# Charge and packing at an antibody interface with a staphylococcal DUF771 protein

A surface that mixes opposite charges with nonpolar side chains poses an awkward chemical problem: a binder must cover the nonpolar groups without leaving the neighbouring charges cut off from both water and a partner. The site studied here was such a surface, formed by helices and loops of a DUF771 domain-containing protein from Staphylococcus (the sequence may represent a single domain). The binder was an antibody Fv. Nothing was tested at the bench, and all structures and effects on binding came from computation.

Target sequence: MNIMNKTLNSESVSIEIPIQTIMNAIHSFSQDNQLNQLQLVILTKEQYDESQNSEKSVQMNMLELQEEMQRDRSWIIKHLFQDEYFRRKIAKFSQFPINDSGKYLFHRKSMLKFLNDYAEEIVERSNNTIRIEKNRNQSMKPRKRGRA

Starting Fv: VH: EVQLQESGPSLVKPSQTLSLTCSVTGDSITGEAWSWIRKFPGNKLEYMGYIFTEEFIVYHPSLKSRISITRDTSKNQYYLQLNSVTTEDTATYYCARHGLDYWGQGTSVTVSS VL: DIVLTQSPATLSVTPGDSVSLSCRASQSVLIDVHWYQQKSHESPRLLIKYANELESGIPSRFSGSGSGTDFTLSINSVETEDFGMYFCQQSRQFPYTFGGGTKLEIK

Modelled complex:
Amino acid sequence: MNIMNKTLNSESVSIEIPIQTIMNAIHSFSQDNQLNQLQLVILTKEQYDESQNSEKSVQMNMLELQEEMQRDRSWIIKHLFQDEYFRRKIAKFSQFPINDSGKYLFHRKSMLKFLNDYAEEIVERSNNTIRIEKNRNQSMKPRKRGRA
Amino acid sequence: EVQLQESGPSLVKPSQTLSLTCSVTGDSITGEAWSWIRKFPGNKLEYMGYIFTEEFIVYHPSLKSRISITRDTSKNQYYLQLNSVTTEDTATYYCARHGLDYWGQGTSVTVSS
Amino acid sequence: DIVLTQSPATLSVTPGDSVSLSCRASQSVLIDVHWYQQKSHESPRLLIKYANELESGIPSRFSGSGSGTDFTLSINSVETEDFGMYFCQQSRQFPYTFGGGTKLEIK
């Protein structure tokens, strides 16, 4: 191989990369015929993390919320949406179903912020609910018809 | 501005059904929960129940066998039915938004022969 | 059911006095106590939510405090329009319950 590449050294910061390293990278791209489209993108860790988050939709559904909280649907309904303290806060950035066939939609960033900001209160209030129900001995719960 | 107004009979005979209507203006009833509260003679308040959707209705356990709360979203109204009334159901009945931040004016209901 | 006990039953004061009304729950309700004013021939009016949050449009002379089982409504410098009934209410466990009320009356 008789061709040698040189780093230009005027008006720039010089970075020396072994020619074999460059040739190995070019070889990896040669299979898709896009050598002239090779681009170097340098991101901070924060910029990279934000680009991964920006790939998700602006809206979050109930299944995604269950994954974020590691809780099933019935737990979330009972301990968040049936708790007026939380429901009134979540409603500001959420669309609650009108009937059984409707779906929950939440603004993703706002829901993630809520879960982070209220993490301790969610534990405290859910434990208090469980304690109150235990103290009844008879588990005399209000009758409820599905939460959609 | 949200406004609620109760309507219905002021006199109901024992064993009959009390039926009340709450008309809501200034906001849609969808997406919120809506309550019925009553105030007995002697200033005792009782939270009777609320409706969020047709599939999410909560009743006071002591009333569960004879209460029904329903809504009509096209009329922006919700309703109370209380079956088999006695003189002990004599009260002022209020409709209110679930957070109890908006109340109707109240309607006085007497159960008497 | 969670019982709320309000005291005193009646509180007679002169305008300008500062007063405190007590509400005690039979078990912990965290901060889920709300305060209402009801004047003669009127509907209840929400004053304080979640123990200490002043409702929009309510004068700053009203304040609330407490958590768990003991709650207080305070009125700094009572005005003539403040006379009437005051109720506390818990929303921690259904059925939601009200206290028996405190009557604030002119001395």

Binder residues carry the prefix H: or L: for the heavy or light chain, and target residues carry none. Numbering is sequential along each chain and follows no antibody convention. Each variant was built from, and compared with, the best design up to that point, called the parent.

In the starting model, CDR-H2 lay against Q82, F96 and I98, and CDR-H3 met E84 and R87. The light chain reached D83, Y85 and the helix running from R125 to R136.

## The light-chain loops and their heavy-chain neighbours

L:L30Y scored about level with the parent. The leucine, in CDR-L1, had packed against R125 and N128, whereas the tyrosine only grazed Q82 and E84 in a different binding pose. The larger ring thus came with another arrangement but no advantage, and the leucine was kept.

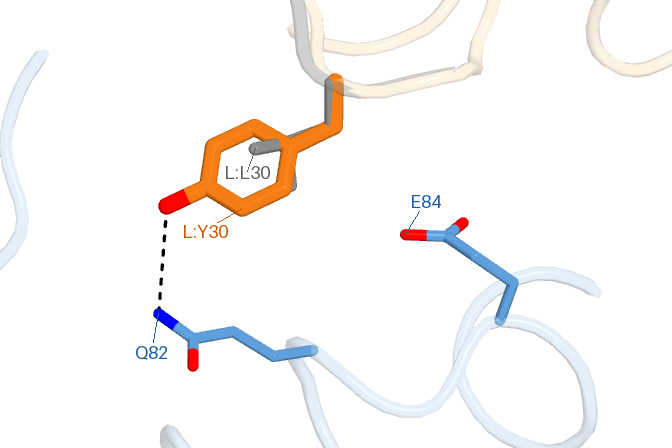
L:L30Y near Q82 and E84, with the old binder laid onto the new pose, the old side chain in gray, the new one in orange and target residues in blue. The close-ups each come from a single predicted structure, whose polar contacts are dashed; a bond that most other predictions lack is treated as absent in the text.

L:S91N was predicted to leave binding essentially unchanged. This CDR-L3 serine had only brushed E84, and the asparagine found no consistent partner, again in a different pose. An extra amide probably offers little without a group to bond to, and the change was dropped.

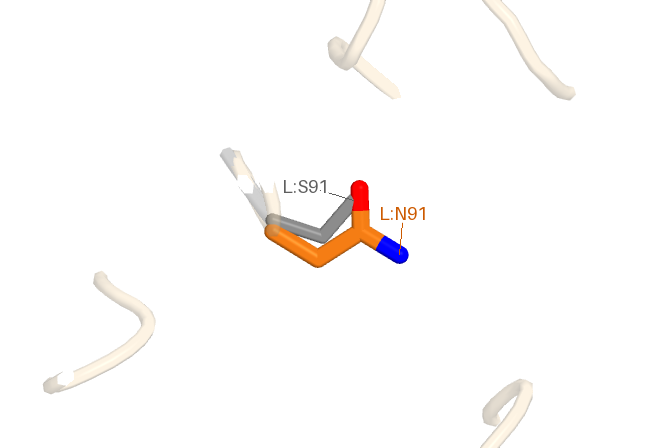
L:S91N with the old binder laid onto the new pose and no target residue close enough to be drawn.

With L:Y50R, the design scored far below the parent. The CDR-L2 tyrosine had rested on Y85 and formed a hydrogen bond to its backbone, but the arginine variant could not be placed reliably on the target. Losing the aromatic contact was a plausible cause, perhaps aggravated by a positive charge near R88.

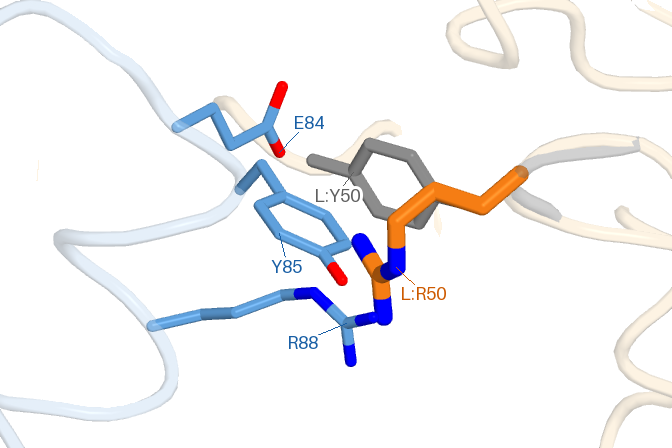
L:Y50R laid onto the parent's pose, with E84, Y85 and R88.

Together, H:I57L and L:D32R were predicted to impair binding severely, and no dependable pose emerged. H:I57 had made no lasting contact, while L:D32, in CDR-L1, had formed a salt bridge with R125 despite lying near the like charge of D83. Reversing that charge would set arginine against arginine, which made it the likelier culprit, although the pair was not separated.

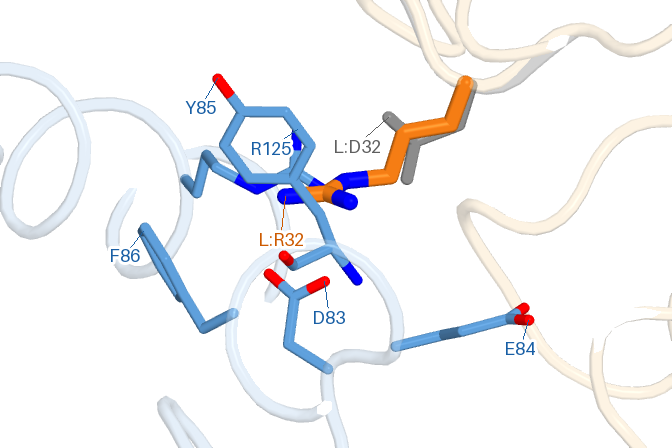
L:D32R laid onto the parent's pose, with D83, E84, Y85, F86 and R125.

The variant combining H:F56Y and L:R92N also fell far below the parent, its position on the target uncertain. H:F56 had packed against Q82 and R147. L:R92, in CDR-L3, had formed a salt bridge with D83 and hydrogen bonds with N128, T129 and the R125 backbone, even with the positive charge of R125 nearby. A short, neutral asparagine could hardly span that network, though the added hydroxyl on the heavy chain may also have contributed.

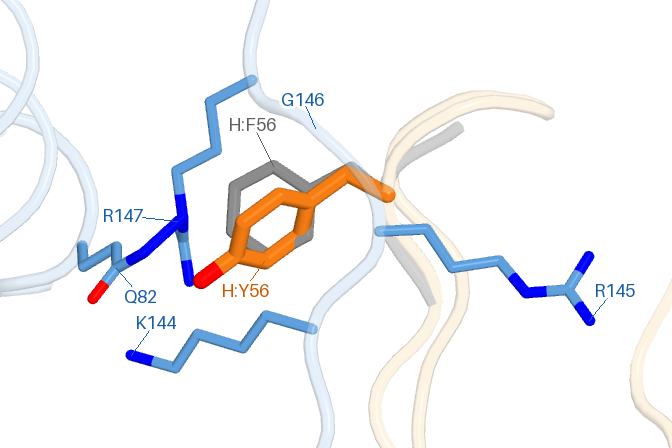
H:F56Y laid onto the parent's pose, with Q82, K144, R145, G146 and R147.

## CDR-H2 and the light-chain contacts along the helices

H:E54I with H:F56W was predicted to improve binding, and this variant became the parent. The isoleucine, like the glutamate before it, made only glancing contact with I98. The tryptophan kept the contact with Q82 and packed against F81 in place of R147, while L:Q27 gained a hydrogen bond to N135. A broad indole ring plausibly suited the aromatic F81, but removing a charge beside I98 could have helped as well.

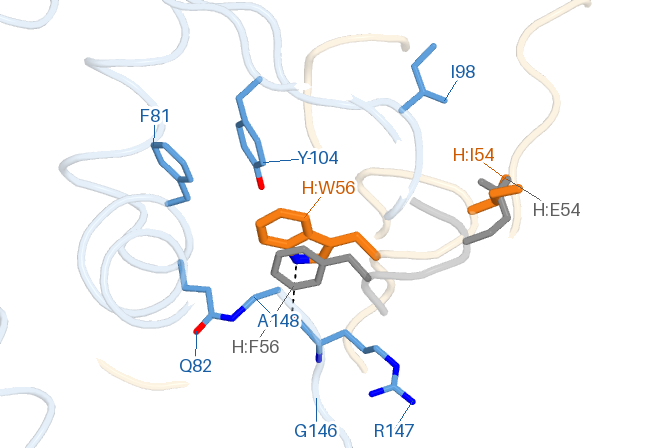
H:F56W and H:E54I, with F81, Q82, I98, Y104, G146, R147 and A148.

L:D32Q scored far below this parent and yielded no trustworthy pose. Glutamine should have relieved any repulsion from D83, but it could not preserve the salt bridge to R125. Because the change was made alone, it suggested that the short acidic side chain was worth much more than its proximity to D83 cost.

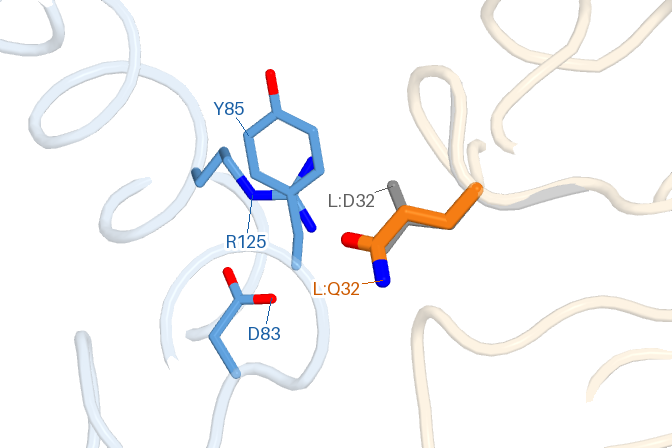
L:D32Q laid onto the parent's pose, with D83, Y85 and R125.

L:Q93L scored above the parent and was carried forward. Both side chains at this CDR-L3 position packed against I132, so the likely difference lay in the nature of the contact: leucine meets an isoleucine with hydrocarbon, without bringing a polar amide along. Elsewhere, H:E55 gained packing against R147, and H:W56 against G146.

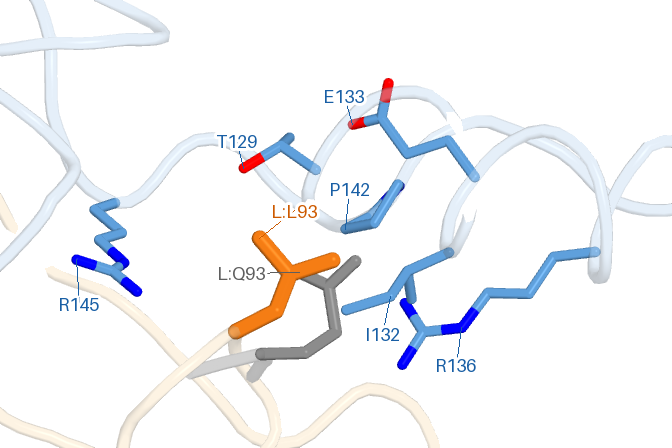
L:Q93L, with T129, I132, E133, R136, P142 and R145.

The change L:Y50M was predicted to impair binding. Methionine still lay against Y85, as the tyrosine had, but the pose shifted. H:T30 picked up I98 and H:W56 picked up I77, while the recent contacts with R147 and G146 disappeared. Taken with the arginine variant, this suggested that Y85 was better served by a flat ring than by a flexible chain, and the tyrosine stayed.

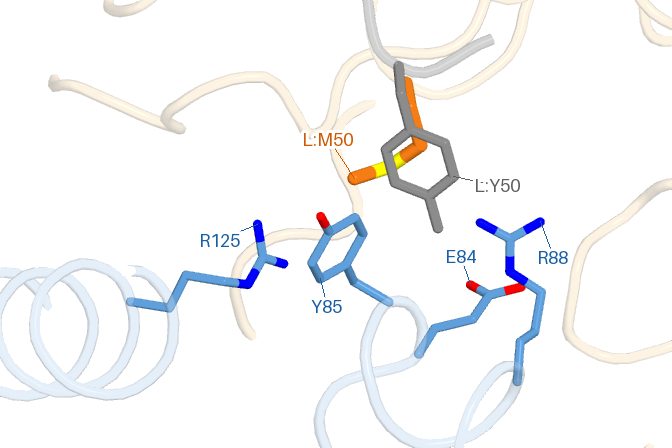
L:Y50M, with E84, Y85, R88 and R125.

Pairing L:D32N with L:Y96Q put the design far below the parent, with no reliable placement. Asparagine has nearly the shape of aspartate but lacks the charge for a salt bridge with R125. L:Y96 had only skimmed E84, although its replacement may have disturbed CDR-L3. The result agreed with the other changes at L:32, all of which had removed the negative charge.

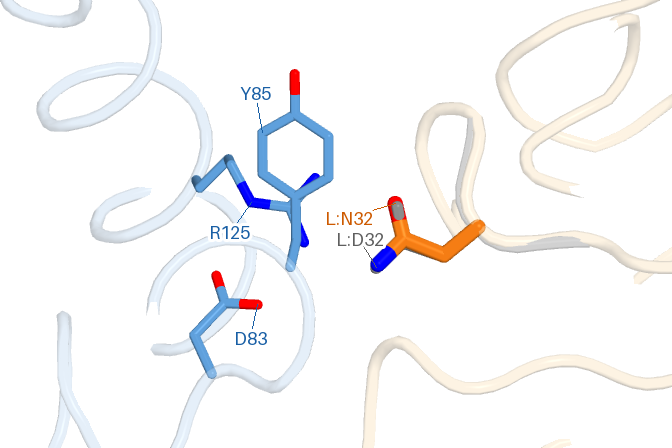
L:D32N laid onto the parent's pose, with D83, Y85 and R125.

## CDR-H3 and the surrounding contacts

The variant carrying H:T53V and H:H98S scored above the parent and replaced it. In CDR-H2, threonine had lain at the fringe of P97 and I98, whereas valine, similar in shape but wholly nonpolar, packed against F96 and P97. In CDR-H3, serine kept the histidine's hydrogen bonds to E84 and R87, gave up its packing on E84 and added a backbone hydrogen bond to R88.

The smaller residue may have let the loop settle closer, but the benefit could not be assigned to either change. H:E55 also exchanged its contact with R147 for a salt bridge to R73 and a hydrogen bond to Y104, while H:T30 gained I98 and H:W56 left G146.

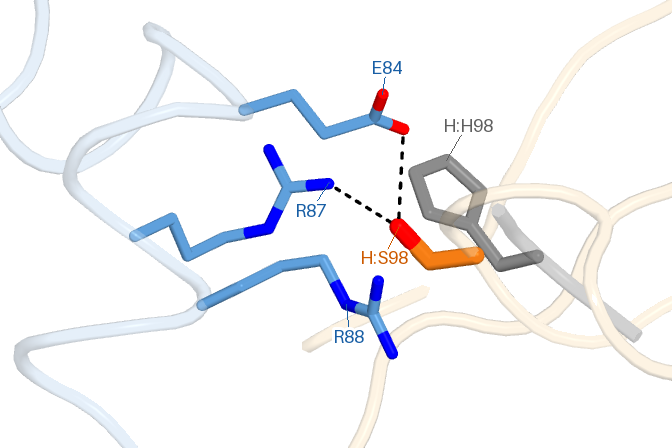
H:H98S, with E84, R87 and R88.

H:G99P made no appreciable difference to predicted binding and was not retained. The glycine backbone had formed a hydrogen bond with E84, and proline, which has no backbone NH, packed against R88 instead. The H:S98 bond to R87 and a salt bridge from H:D101 to R88 were lost, while L:Y50 regained its bond to the Y85 backbone. These exchanges apparently balanced.

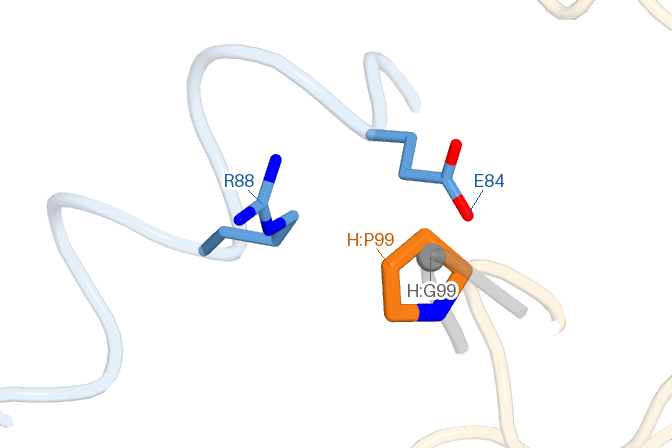
H:G99P, with E84 and R88.

When H:V58D accompanied H:G99P, the variant again scored on a par with the parent. H:V58 had had no regular partner, and the aspartate only just reached K144, forming no salt bridge. Proline once more traded the E84 bond for packing on R88, with the same losses at H:S98 and H:D101. A charge at this edge of CDR-H2 seemed to add little, and the parent stood.

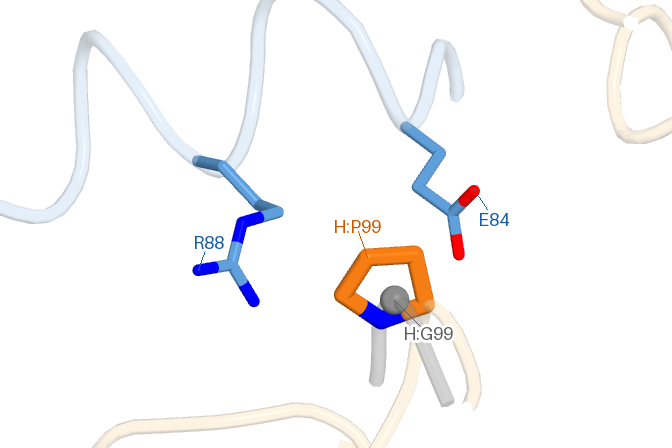
H:G99P, made here together with H:V58D, with E84 and R88.

H:W56L with H:G99P likewise scored neither above nor below the parent, which was kept. By this stage the tryptophan covered I77, F81, Q82 and F96, and leucine retained all but F96. Proline now packed against E84 in place of the glycine's hydrogen bond. H:D101 again lost R88, while H:I54 gained a backbone hydrogen bond with P97. Since proline alone had been neutral, H:56 appeared to need nonpolar bulk more than an indole specifically.

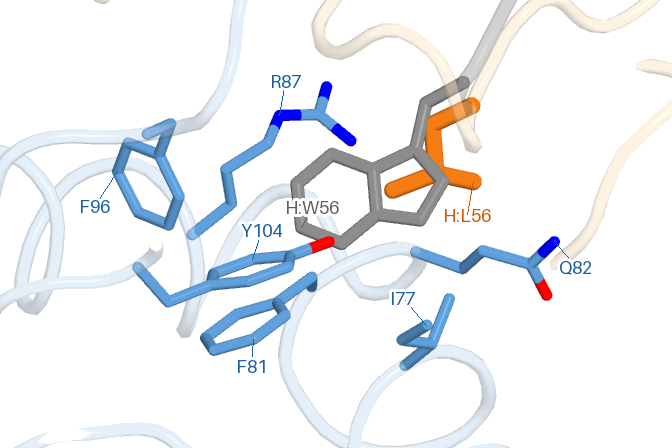
H:W56L, with I77, F81, Q82, R87, F96 and Y104.

Combining H:S98L with H:G99E was predicted to impair binding greatly. Leucine packed against E84 but lost the serine's bonds to E84, R87 and R88, and the glutamate put a negative charge beside E84 where glycine had made a hydrogen bond. The pose shifted, and both H:E32 and H:D101 lost their salt bridges to R88. Charge repulsion and unsatisfied polar groups probably acted together.

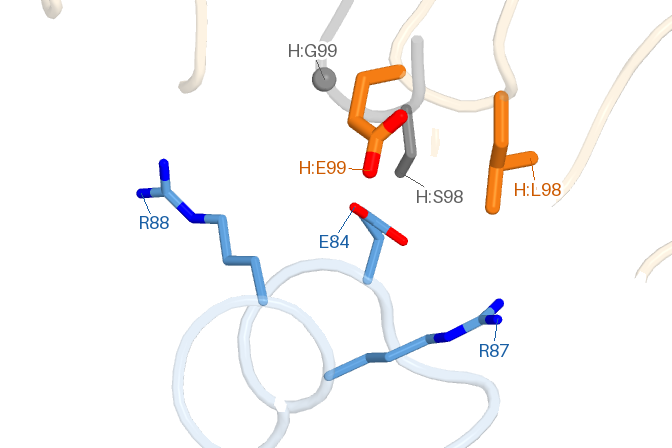
H:S98L and H:G99E, with E84, R87 and R88.

L:Q27L together with L:F94I scored below the parent. In CDR-L1, glutamine had packed against I132 and formed a hydrogen bond with N135, and leucine retained only a faint contact with each. In CDR-L3, the phenylalanine had scarcely reached R136, whereas the isoleucine bonded to it through its backbone. That gain may have been outweighed by the lost amide contact, though the two changes were not tried separately.

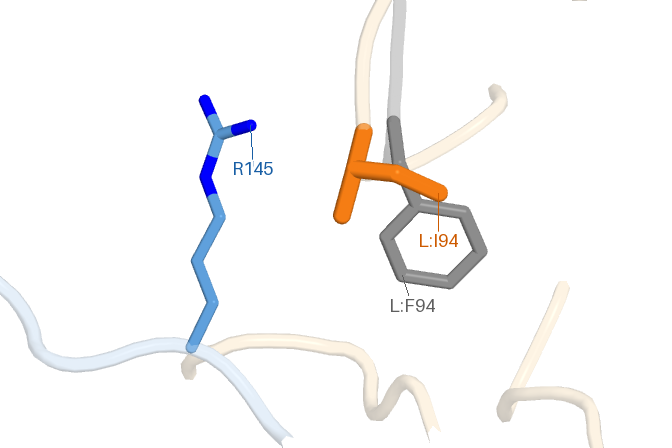
L:F94I, made together with L:Q27L, with R145.

For H:V53S with H:S98L, the prediction was impaired binding. Serine lost the valine's packing on F96 and P97 and only brushed P97 and I98. Leucine again exchanged the hydrogen bonds at H:98 for packing on E84. Beyond these positions, H:E55 lost Y104 and H:W56 lost I77. Each change seemed mismatched, one putting a polar group at a nonpolar patch and the other doing the reverse, but their individual costs remained unknown.

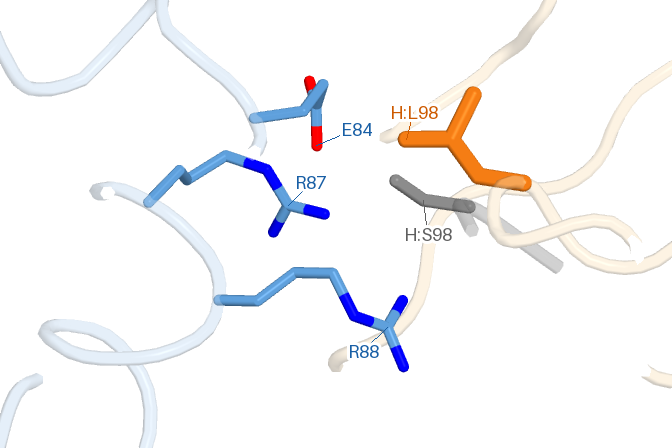
H:S98L, made here together with H:V53S, with E84, R87 and R88.

## What the site asks of a binder

The best design carried H:T53V, H:E54I, H:F56W, H:H98S and L:Q93L. It scored far above the starting Fv, and its interface was predicted with confidence.

Final Fv: VH: EVQLQESGPSLVKPSQTLSLTCSVTGDSITGEAWSWIRKFPGNKLEYMGYIFVIEWIVYHPSLKSRISITRDTSKNQYYLQLNSVTTEDTATYYCARSGLDYWGQGTSVTVSS VL: DIVLTQSPATLSVTPGDSVSLSCRASQSVLIDVHWYQQKSHESPRLLIKYANELESGIPSRFSGSGSGTDFTLSINSVETEDFGMYFCQQSRLFPYTFGGGTKLEIK

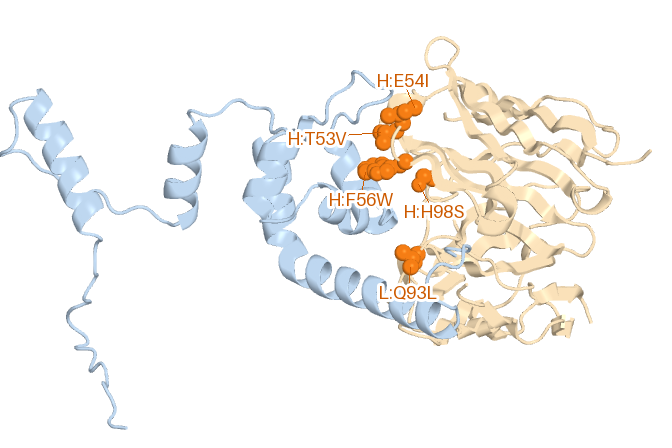
The whole final complex, with the target in pale blue, the binder in pale orange and the side chains that differ from the start as orange spheres.

The predictions favored nonpolar side chains across most of the contacting face of CDR-H2. H:F52, H:V53 and H:I54 covered the loop from F96 to N99, and a large hydrophobic residue at H:56, tryptophan or apparently leucine, lay over I77, F81 and Q82. Among them, an acidic H:E55 met R73 and Y104. On the light chain, the models preferred leucine to glutamine at L:93 against I132, and tyrosine at L:50 against Y85.

The charged parts of the site called for polar partners. The clearest case was aspartate at L:32, paired with R125. Changes made in pairs also supported, less firmly, arginine at L:92 for D83, N128 and T129, glutamine at L:27 for N135, and a small hydrogen-bonding residue at H:98 for E84 and R87. H:E32 and H:D101 supplied acids for R88, and H:99 accepted glycine or proline.

The predictions argued most directly against neutralizing L:32 or replacing the ring at L:50 with a flexible chain. With less certainty, they disfavored shortening and neutralizing L:92, placing serine at H:53 or leucine at H:98, and bringing an acid at H:99 up against E84.